Nanobody design against a Kickxellomycotina thioredoxin

The starting design was a 115-residue nanobody that sat across strands and a neighboring helix of a Kickxellomycotina thioredoxin. All structures and binding effects here were inferred by computation, not measured.

Target: MRFSQRRLYSSKGGQVLEATEANFEKDVLESPVPTVVDFYADWCGPCKMLGPIIEKAVKKDARVNLAKVNVDENLTLASDYKITSLPTVVGFRNGEPVAAFVGMRPPAAVEEFIQSIATDTEK

Starting design: QVQLVESGGALVQPGGSLRLSCAASGFKDDNPVLRWYRQAPGKEREWVAGMIVLFGLISYEDSVKGRFTISRDDARNTVYLQMNSLKPEDTAVYYCNVYDYGTYWGQGTQVTVSS

The predicted pose of the binder on its target:
């Protein structure tokens, strides 16, 4: 396969990846596909509930990727994006934050969040 | 339930300025995401500017950077788009958009830039 070694995690939608300070620029900021970033921690009960909801919505909408960031393992990254409460979910498009929310959301609200990040053209 | 009403669209000459307003009500989140979109004739709607209230972060589509400014007046519950140095390419219906436990749209206001 002529591009398999050069393919970024984020070159296709619907992908779920762990992002870290080592790969965030390449796999999220430089991604040609918009990315929803889920900032979480292993001790965070609401994070454990929200994570699967986001993952299901991203796989359903397939136009965006999901990058999960463990804040305890990525303190500088969490600080750079001013993550002070968990869960915090941030939508990225073309290397820039374009939307965010803090805390639990019902599945329909998560789906609408993703849809707004996936396309500039939705009415 | 969030309700949005845009106003301020007009016919202007190239190089002119306009300020669009979006009167907003019914927010449930203290930190909504506030946006402006536009749709030119025969084209898909495109994102123009956004404000992530949670972070105090403002961003713009490249073609409007330095010319357009998004802002908010909390006392009036109003979102603004100041548009300077207008070009014929800016001709579009402009829409206010909010994410606040769901996505909400206004009905739009027409901006026409023409000699």
């Amino acid at each position: 396969m002529r591009f398999s070694q050069r393919r970024l995690y984020s070159s296709k939608g619907g992908q779920v990846l762990e992002a870290t300070e080592a790969n965030f620029e390449k796999d999220v900021l430089e991604s040609p596909v918009p990315t929803v970033v889920d900032f979480y921690a292993d001790w965070c009960g609401p994070c454990k509930m929200l994570g699967p909801i986001i993952e299901k919505a991203v796989k359903k909408d397939a136009r965006v990727n999901l990058a999960k960031v463990n804040v305890d393992e990525n303190l500088t990254l969490a600080s750079d994006y001013k993550i002070t409460s968990l869960p915090t979910v941030v939508g990225f498009r073309n290397g820039e934050p374009v939307a965010a929310f803090v805390g639990m959301r019902p599945p329909a609200a998560v789906e609408e969040f993703i849809q707004s990040i996936a396309t500039d053209t939705e009415k | 339930q969030v309700q949005l009403v845009e106003s301020g669209g007009a016919l202007v000459q190239p190089g002119g300025s306009l300020r669009l307003s979006c009167a907003a009500s019914g927010f449930k989140d203290d930190n909504p995401v506030l946006r402006w979109y536009r749709q030119a004739p025969g084209k898909e709607r495109e994102w123009v500017a956004g404000m992530i209230v949670l972070f105090g972060l403002i961003s713009y589509e490249d073609s409007v950077k330095g010319r357009f400014t998004i802002s908010r007046d909390d006392a009036r519950n109003t979102v603004y788009l100041q548009m300077n140095s207008l070009k014929p390419e800016d001709t579009a219906v402009y829409y206010c958009n909010v994410y606040d436990y769901g996505t909400y749209w206004g009905q739009g206001t027409q901006v026409t830039v023409s000699s």

Numbering ran sequentially along each chain, not by an antibody scheme. The binder's CDR2 laid Ile52, Leu54, Phe55 and Leu57 on a largely nonpolar patch formed by target Val90, Pro97 through Ala100, and Val102. In CDR1, Asp29 formed a salt bridge with target Arg105, Val33 touched Ala99, and Arg35 hydrogen-bonded to Ser116. CDR3 reached target Phe101, Arg105 and the helix bearing Ala109, Glu112 and Phe113, while the framework met the target's C-terminal tail.

1. R35Y+Y99I replaced binder Arg35, hydrogen-bonded to target Ser116, and binder Tyr99, which touched target Phe101 and Phe113 and bonded to the Ala109 backbone. The pair was evaluated for binding, and the computed call was strongly unfavorable. The variant could not be placed reliably. Losing either the arginine or the ring at 99 could have been responsible.

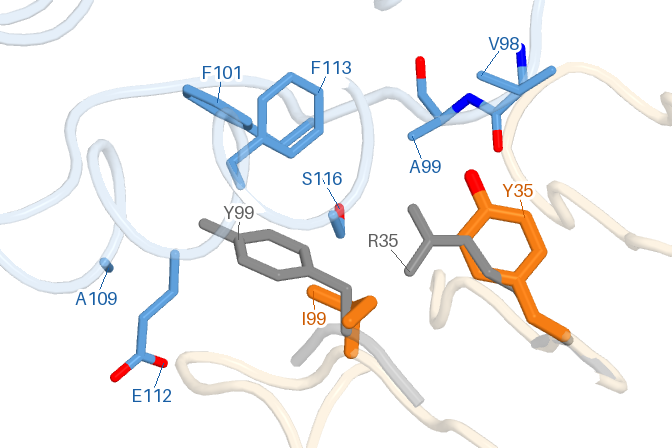
R35Y+Y99I overlaid on the earlier pose near target Ala109, Phe113 and Ser116, with old side chains gray, new ones orange and target residues blue. Each close-up shows one of several predicted models, with close polar atoms joined by dashes; the description keeps to bonds found in a majority of the models.

2. G56S+L57Y+G102K changed binder Gly56, which had no stable contact, Leu57, which rested on target Pro97, and Gly102, which grazed target Ala109 and Glu112. For predicted binding, the combination was beneficial, and it replaced the starting design as the baseline. Tyr57 stayed on Pro97, Ser56 remained unengaged, and Lys102 only brushed Glu112. Binder Tyr101 gained target Pro106 and Ala109, binder Tyr99 traded target Phe101 for Glu112, and framework hydrogen bonds to target Thr121 disappeared. CDR3 may have settled better against the helix, though no single change could be credited.

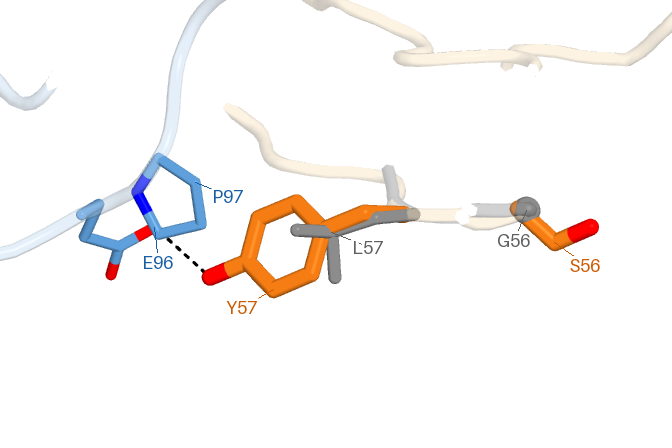
G56S+L57Y beside target Glu96 and Pro97.

3. K102P replaced the binder lysine at the edge of target Glu112. The variant was predicted to perform far worse than the baseline. Pro102 still grazed Glu112, but binder Tyr99 lost its contacts with target Ala109 and Glu112. Binder Phe55 exchanged target Ala100 for Lys82 and Pro97. Proline restricts the backbone and lacks an amide hydrogen, so it probably distorted CDR3.

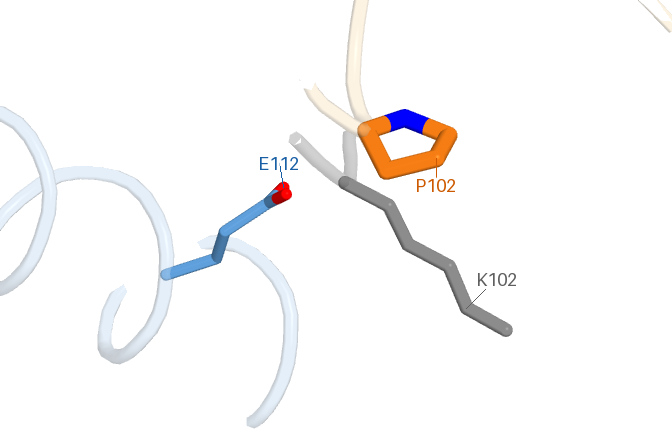
K102P beside target Glu112.

4. V33L+L54F enlarged binder Val33, which touched target Ala99, and binder Leu54, which lay against target Phe101 and Val102. The pair was unfavorable for modelled binding. Leu33 kept Ala99, but Phe54 held only Val102, and binder Tyr101 lost target Pro106. A salt bridge appeared between binder Lys65 and target Glu96. The extra bulk may have prevented a close fit against the strand.

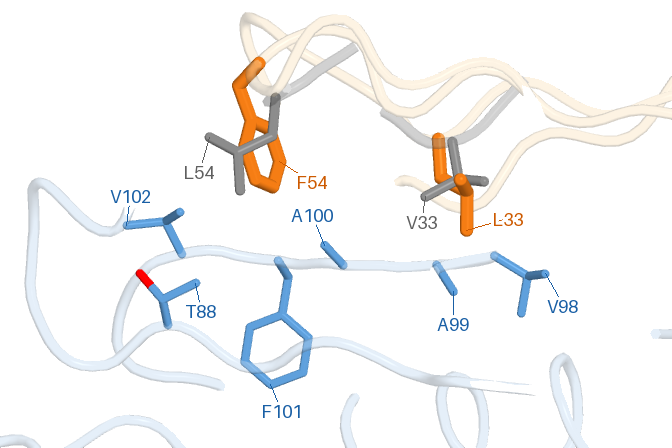
V33L+L54F with target Ala99, Phe101 and Val102.

5. Tried R35S, removing the binder arginine that bonded to target Ser116; binding dropped sharply, per model. No dependable binding position emerged. As a lone change, this pointed to Arg35 as an anchor, presumably because serine lacked its reach and charge.

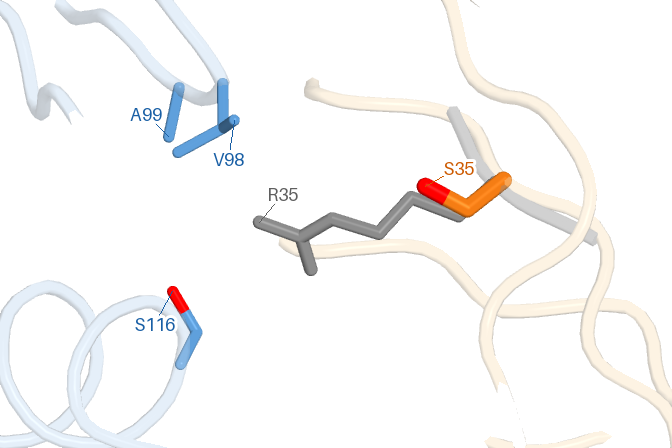
R35S overlaid on the earlier pose near target Val98, Ala99 and Ser116.

6. I52Q+Y101K altered binder Ile52, which spanned target Pro97 through Ala100, and binder Tyr101, which bonded to target Arg105 and leaned on Arg105, Pro106 and Ala109. On evaluation, the predicted effect on binding was strongly unfavorable. The complex had no well-defined arrangement. Polar glutamine probably suited the nonpolar strand poorly, and lysine may have been repelled by Arg105.

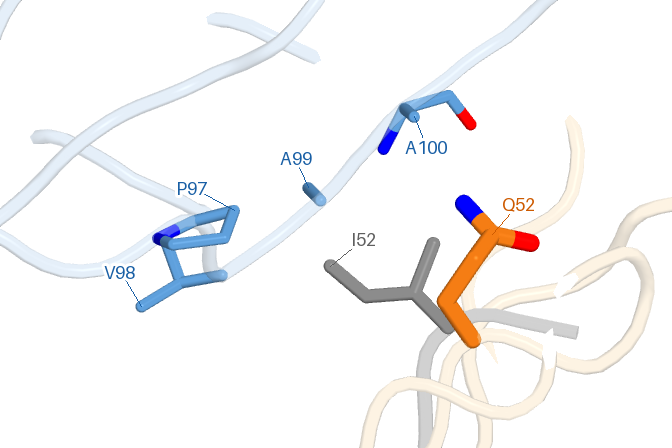
I52Q overlaid on the earlier pose along target Pro97 through Ala100.

7. I52L+Y101R+T103D changed binder Ile52 on the strand, Tyr101 beside target Arg105, and Thr103, whose backbone bonded to target Glu112. For computed binding, the set was very harmful. Its placement was too uncertain to assign contacts. Arginine near Arg105 and aspartate near Glu112 would each have paired like charges, a plausible cost; the leucine's share was unknown.

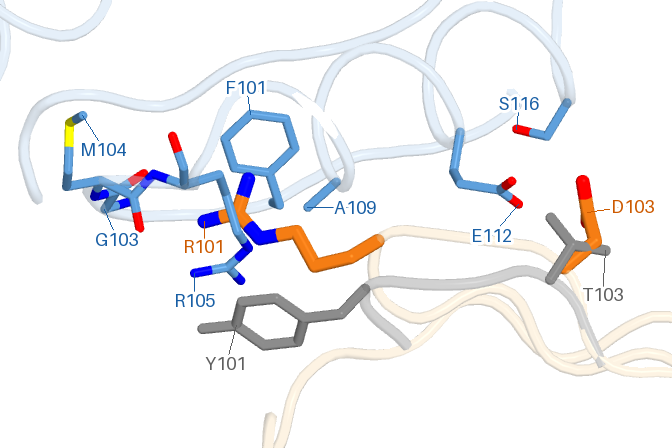
Y101R+T103D overlaid on the earlier pose near target Arg105 and Glu112.

8. Y99F+Y101I+T103V replaced binder Tyr99, which contacted target Ala109, Glu112 and Phe113, along with Tyr101 and Thr103, the partners of target Arg105 and Glu112. In the prediction, the variant performed far worse than the baseline. Phe99 retained Phe113, but Ile101 only skimmed Ala109, and Val103 scarcely reached target Ser116. Losing the tyrosine's hold on Arg105 was a likely contributor, although it was not isolated.

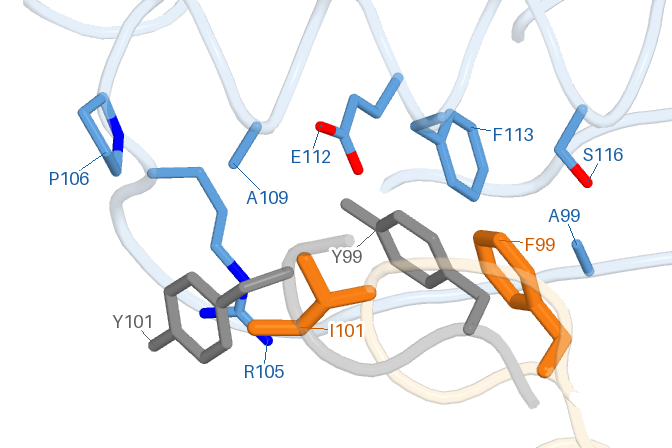
Y99F+Y101I with target Arg105, Ala109 and Phe113.

9. L54R+Y99F+Y101R changed binder Leu54 on target Phe101 and Val102, Tyr99 on the target helix, and Tyr101 on target Arg105. The set was highly unfavorable for predicted binding. No trustworthy pose resulted. The arginines were plausible causes, one bringing charge to a nonpolar patch and the other facing a positive residue.

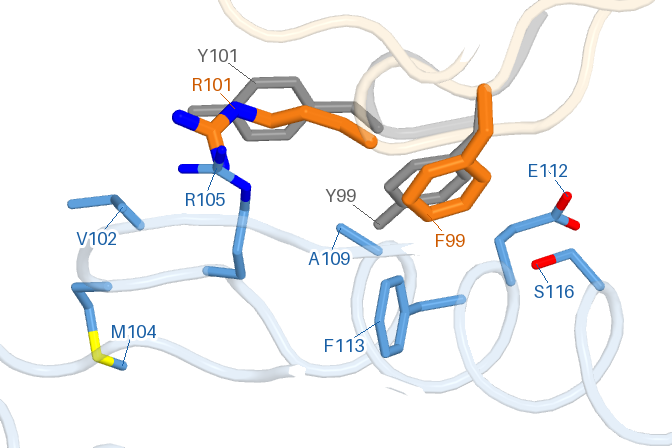
Y99F+Y101R overlaid on the earlier pose near target Arg105, Glu112 and Phe113.

10. Tried S59K, where the binder serine lightly touched target Glu96; binding held about steady, per model, and the change was not kept. Lys59 formed salt bridges with target Glu96 and Glu122, and binder Trp47 gained contact with Glu122. The charge pairs may only have repaid the cost of shedding water and immobilizing a flexible lysine.

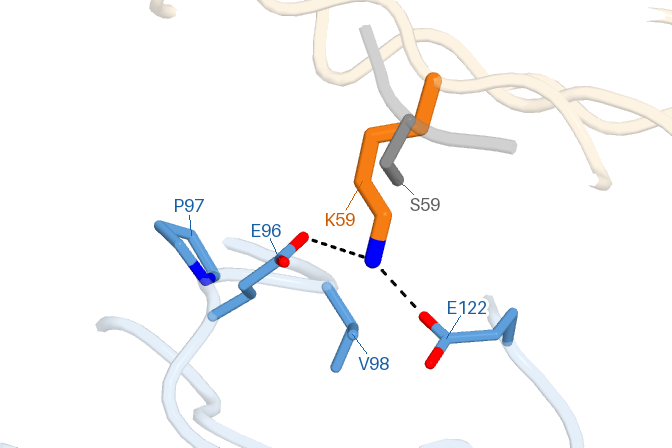
S59K with target Glu96 and Glu122.

11. D29S+Y101L replaced two binder partners of target Arg105, the salt-bridging Asp29 and the hydrogen-bonding Tyr101. The pair was assessed, and the modelled call on binding was strongly unfavorable. The nanobody found no clear seat. Serine offered no charge and leucine no side-chain hydrogen bond, so the hold on Arg105 probably gave way.

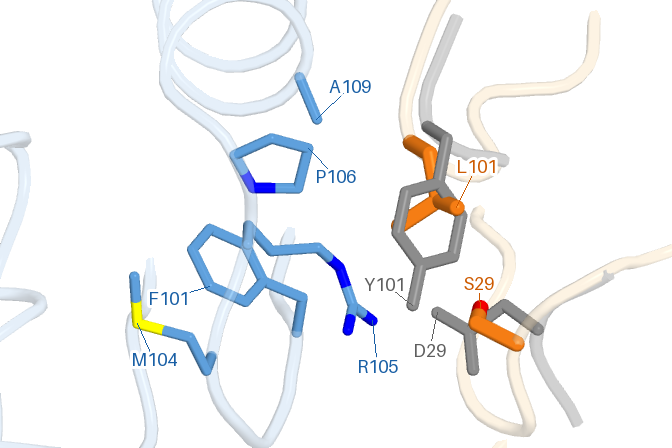
D29S+Y101L overlaid on the earlier pose near target Arg105, Pro106 and Ala109.

12. L54S+F55Y+Y99G changed binder Leu54 on target Phe101 and Val102, Phe55 on target Ile83, Val90 and Ala100, and Tyr99 on the target helix. For expected binding, the combination was severely harmful. Its orientation remained unresolved. Adding hydroxyls at the nonpolar patch while deleting the ring at 99 likely weakened both regions.

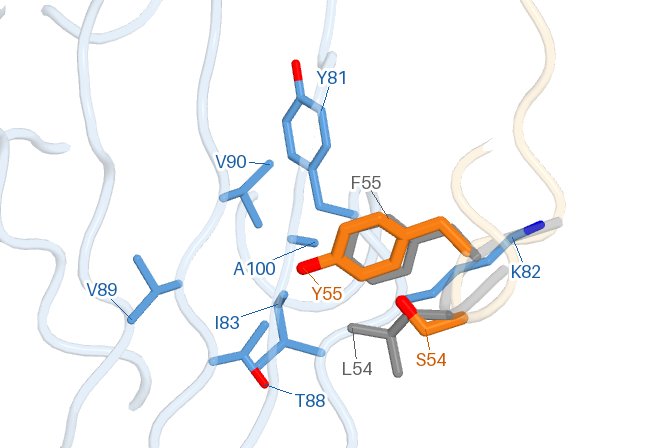
L54S+F55Y overlaid on the earlier pose near target Ile83, Val90 and Ala100.

13. V33R+F55W replaced binder Val33, on target Ala99, and binder Phe55, among target Ile83, Val90 and Ala100. The variant's predicted performance fell far below the baseline. No contacts could be assigned with confidence. Both side chains may have been too large, and arginine also brought charge to a nonpolar contact.

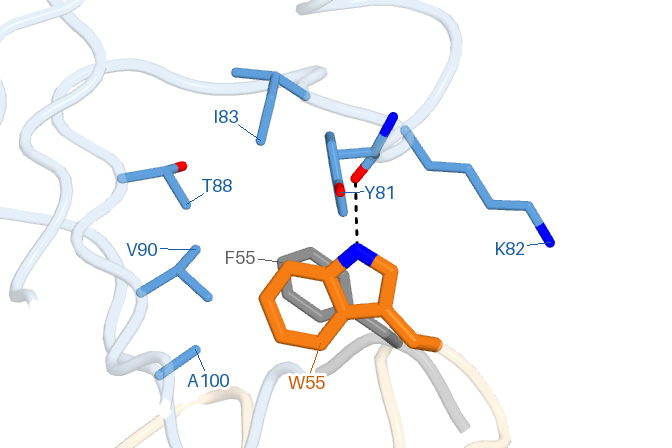
F55W with target Ile83, Val90 and Ala100.

14. L54V+Y101G+T103N altered binder Leu54 on target Phe101 and Val102, Tyr101 on target Arg105, Pro106 and Ala109, and Thr103 beside target Glu112. The set was very unfavorable for computed binding. No convincing complex emerged. Glycine removed the entire side chain at 101 and may have loosened CDR3, but the three changes could not be judged separately.

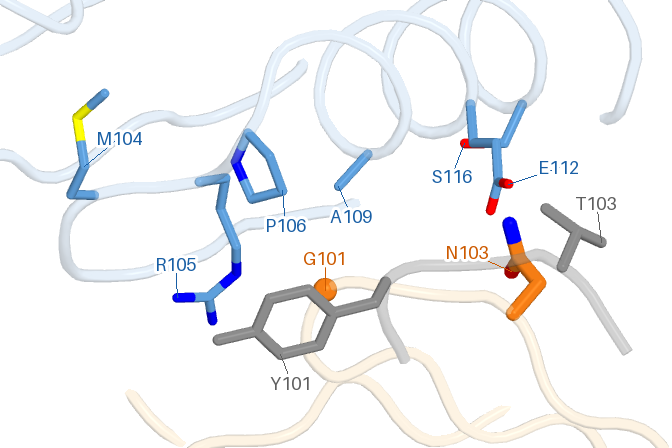
Y101G+T103N with target Arg105, Ala109 and Glu112.

15. Tried Y99F alone, where the binder tyrosine bonded to the target Ala109 backbone and touched Glu112 and Phe113; binding rose, per model, and this became the baseline. Phe99 lay against Glu112, Phe113 and Ser116, and binder Lys102 settled onto Glu112. Binder Tyr101 lost target Pro106 and Ala109, and binder Thr103 lost its backbone bond. The ring apparently fitted the helix better without its hydroxyl, suggesting that the accompanying changes caused the losses in trials 8 and 9.

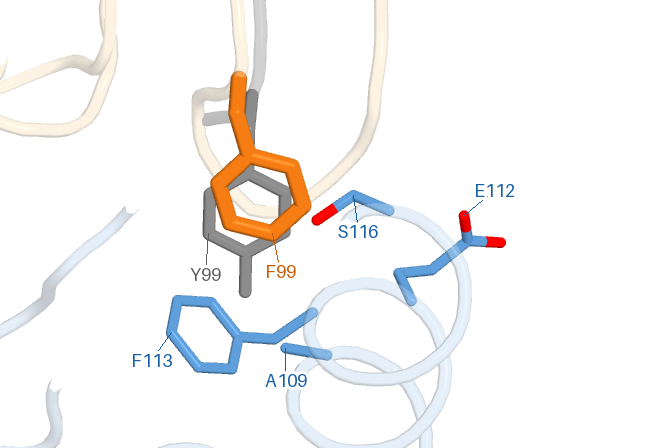
Y99F with target Ala109, Glu112, Phe113 and Ser116.

16. L54F+F99L changed binder Leu54, on target Phe101 and Val102, and binder Phe99, on target Glu112, Phe113 and Ser116. For predicted binding, the swap was harmful. Phe54 kept only Val102 and Leu99 only Phe113. Binder Tyr101 and Thr103 recovered their earlier contacts, but binder Lys102 left Glu112, and binder Arg35 lost a hydrogen bond to the target Val98 backbone. As in trial 4, a ring seemed ill-suited to position 54, while leucine at 99 covered less of the helix.

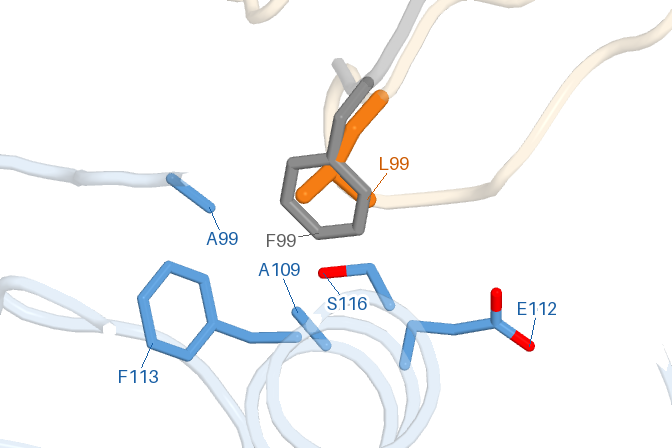
F99L with target Glu112, Phe113 and Ser116.

17. L54V+F55I replaced binder Leu54, on target Phe101 and Val102, and binder Phe55, then on target Lys82, Val90 and Ala100. The variant was predicted to perform better than the baseline and was carried forward. Val54 added Ala100 to the leucine's contacts, and Ile55 met target Val90 and Pro97. Binder Ile52 gained Ala100, and binder Tyr101 regained target Ala109. Smaller, beta-branched side chains probably let CDR2 nestle closer, though neither change was tested alone.

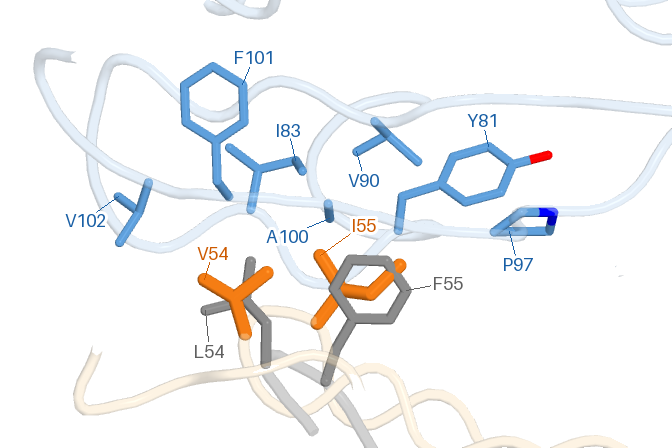
L54V+F55I with target Val90, Pro97 and Ala100 through Val102.

18. Y57R+F99P changed binder Tyr57, resting on target Pro97, and binder Phe99, against target Glu112, Phe113 and Ser116. The pair was strongly unfavorable for modelled binding. The variant had no reliable placement. Removing both rings likely cost packing, and proline may also have bent CDR3.

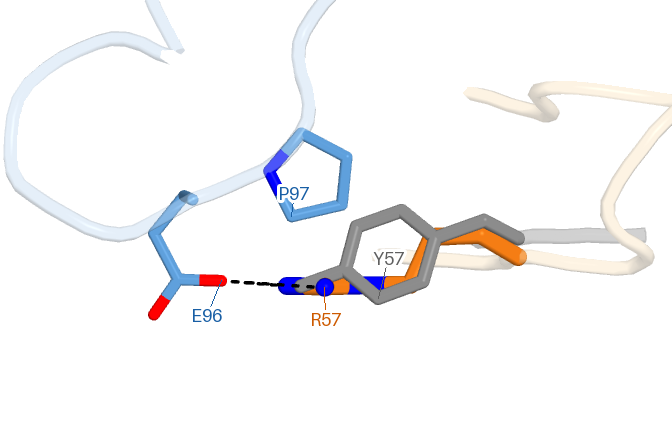
Y57R beside target Glu96 and Pro97.

The best design came from trial 17 and carried L54V+F55I+G56S+L57Y+Y99F+G102K. It was predicted to bind far better than the starting design, with a confidently modelled interface.

Final design: QVQLVESGGALVQPGGSLRLSCAASGFKDDNPVLRWYRQAPGKEREWVAGMIVVISYISYEDSVKGRFTISRDDARNTVYLQMNSLKPEDTAVYYCNVFDYKTYWGQGTQVTVSS

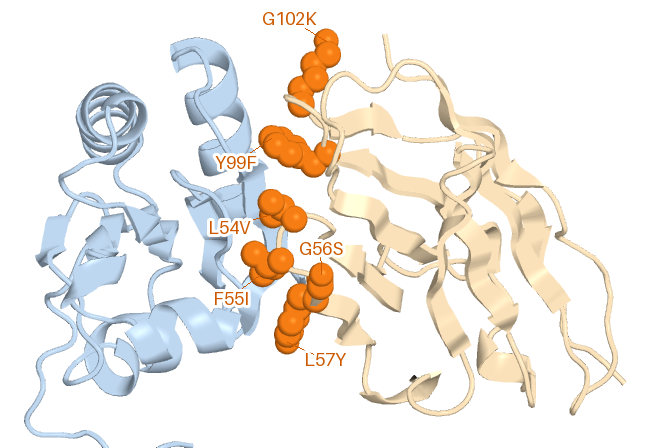
The whole final complex, with the target pale blue, the binder pale orange and side chains that differ from the start as orange spheres.

Over the target's strands, the predictions favored compact, nonpolar binder side chains: Val33, Ile52, Val54 and Ile55, with Tyr57 covering target Pro97. Against the helix they favored an aromatic ring at binder position 99, with phenylalanine ahead of tyrosine. They also favored keeping binder Asp29 and Tyr101 around target Arg105, although neither was changed alone, and binder Arg35, which finally bonded to the target Val98 backbone. Binder Lys102 rested on target Glu112, while framework Tyr37 and Trp47 held target Lys123.

The predictions disfavored shortening binder Arg35 to serine or placing proline at 102. Less directly, combined changes argued against extra bulk or polarity at 33, 52, 54 and 55, losing the ring at 99 or 101, and positive charge facing target Arg105. Added salt bridges from binder position 59 brought no predicted gain, so close fit appeared to matter more than extra charge pairs at the rim.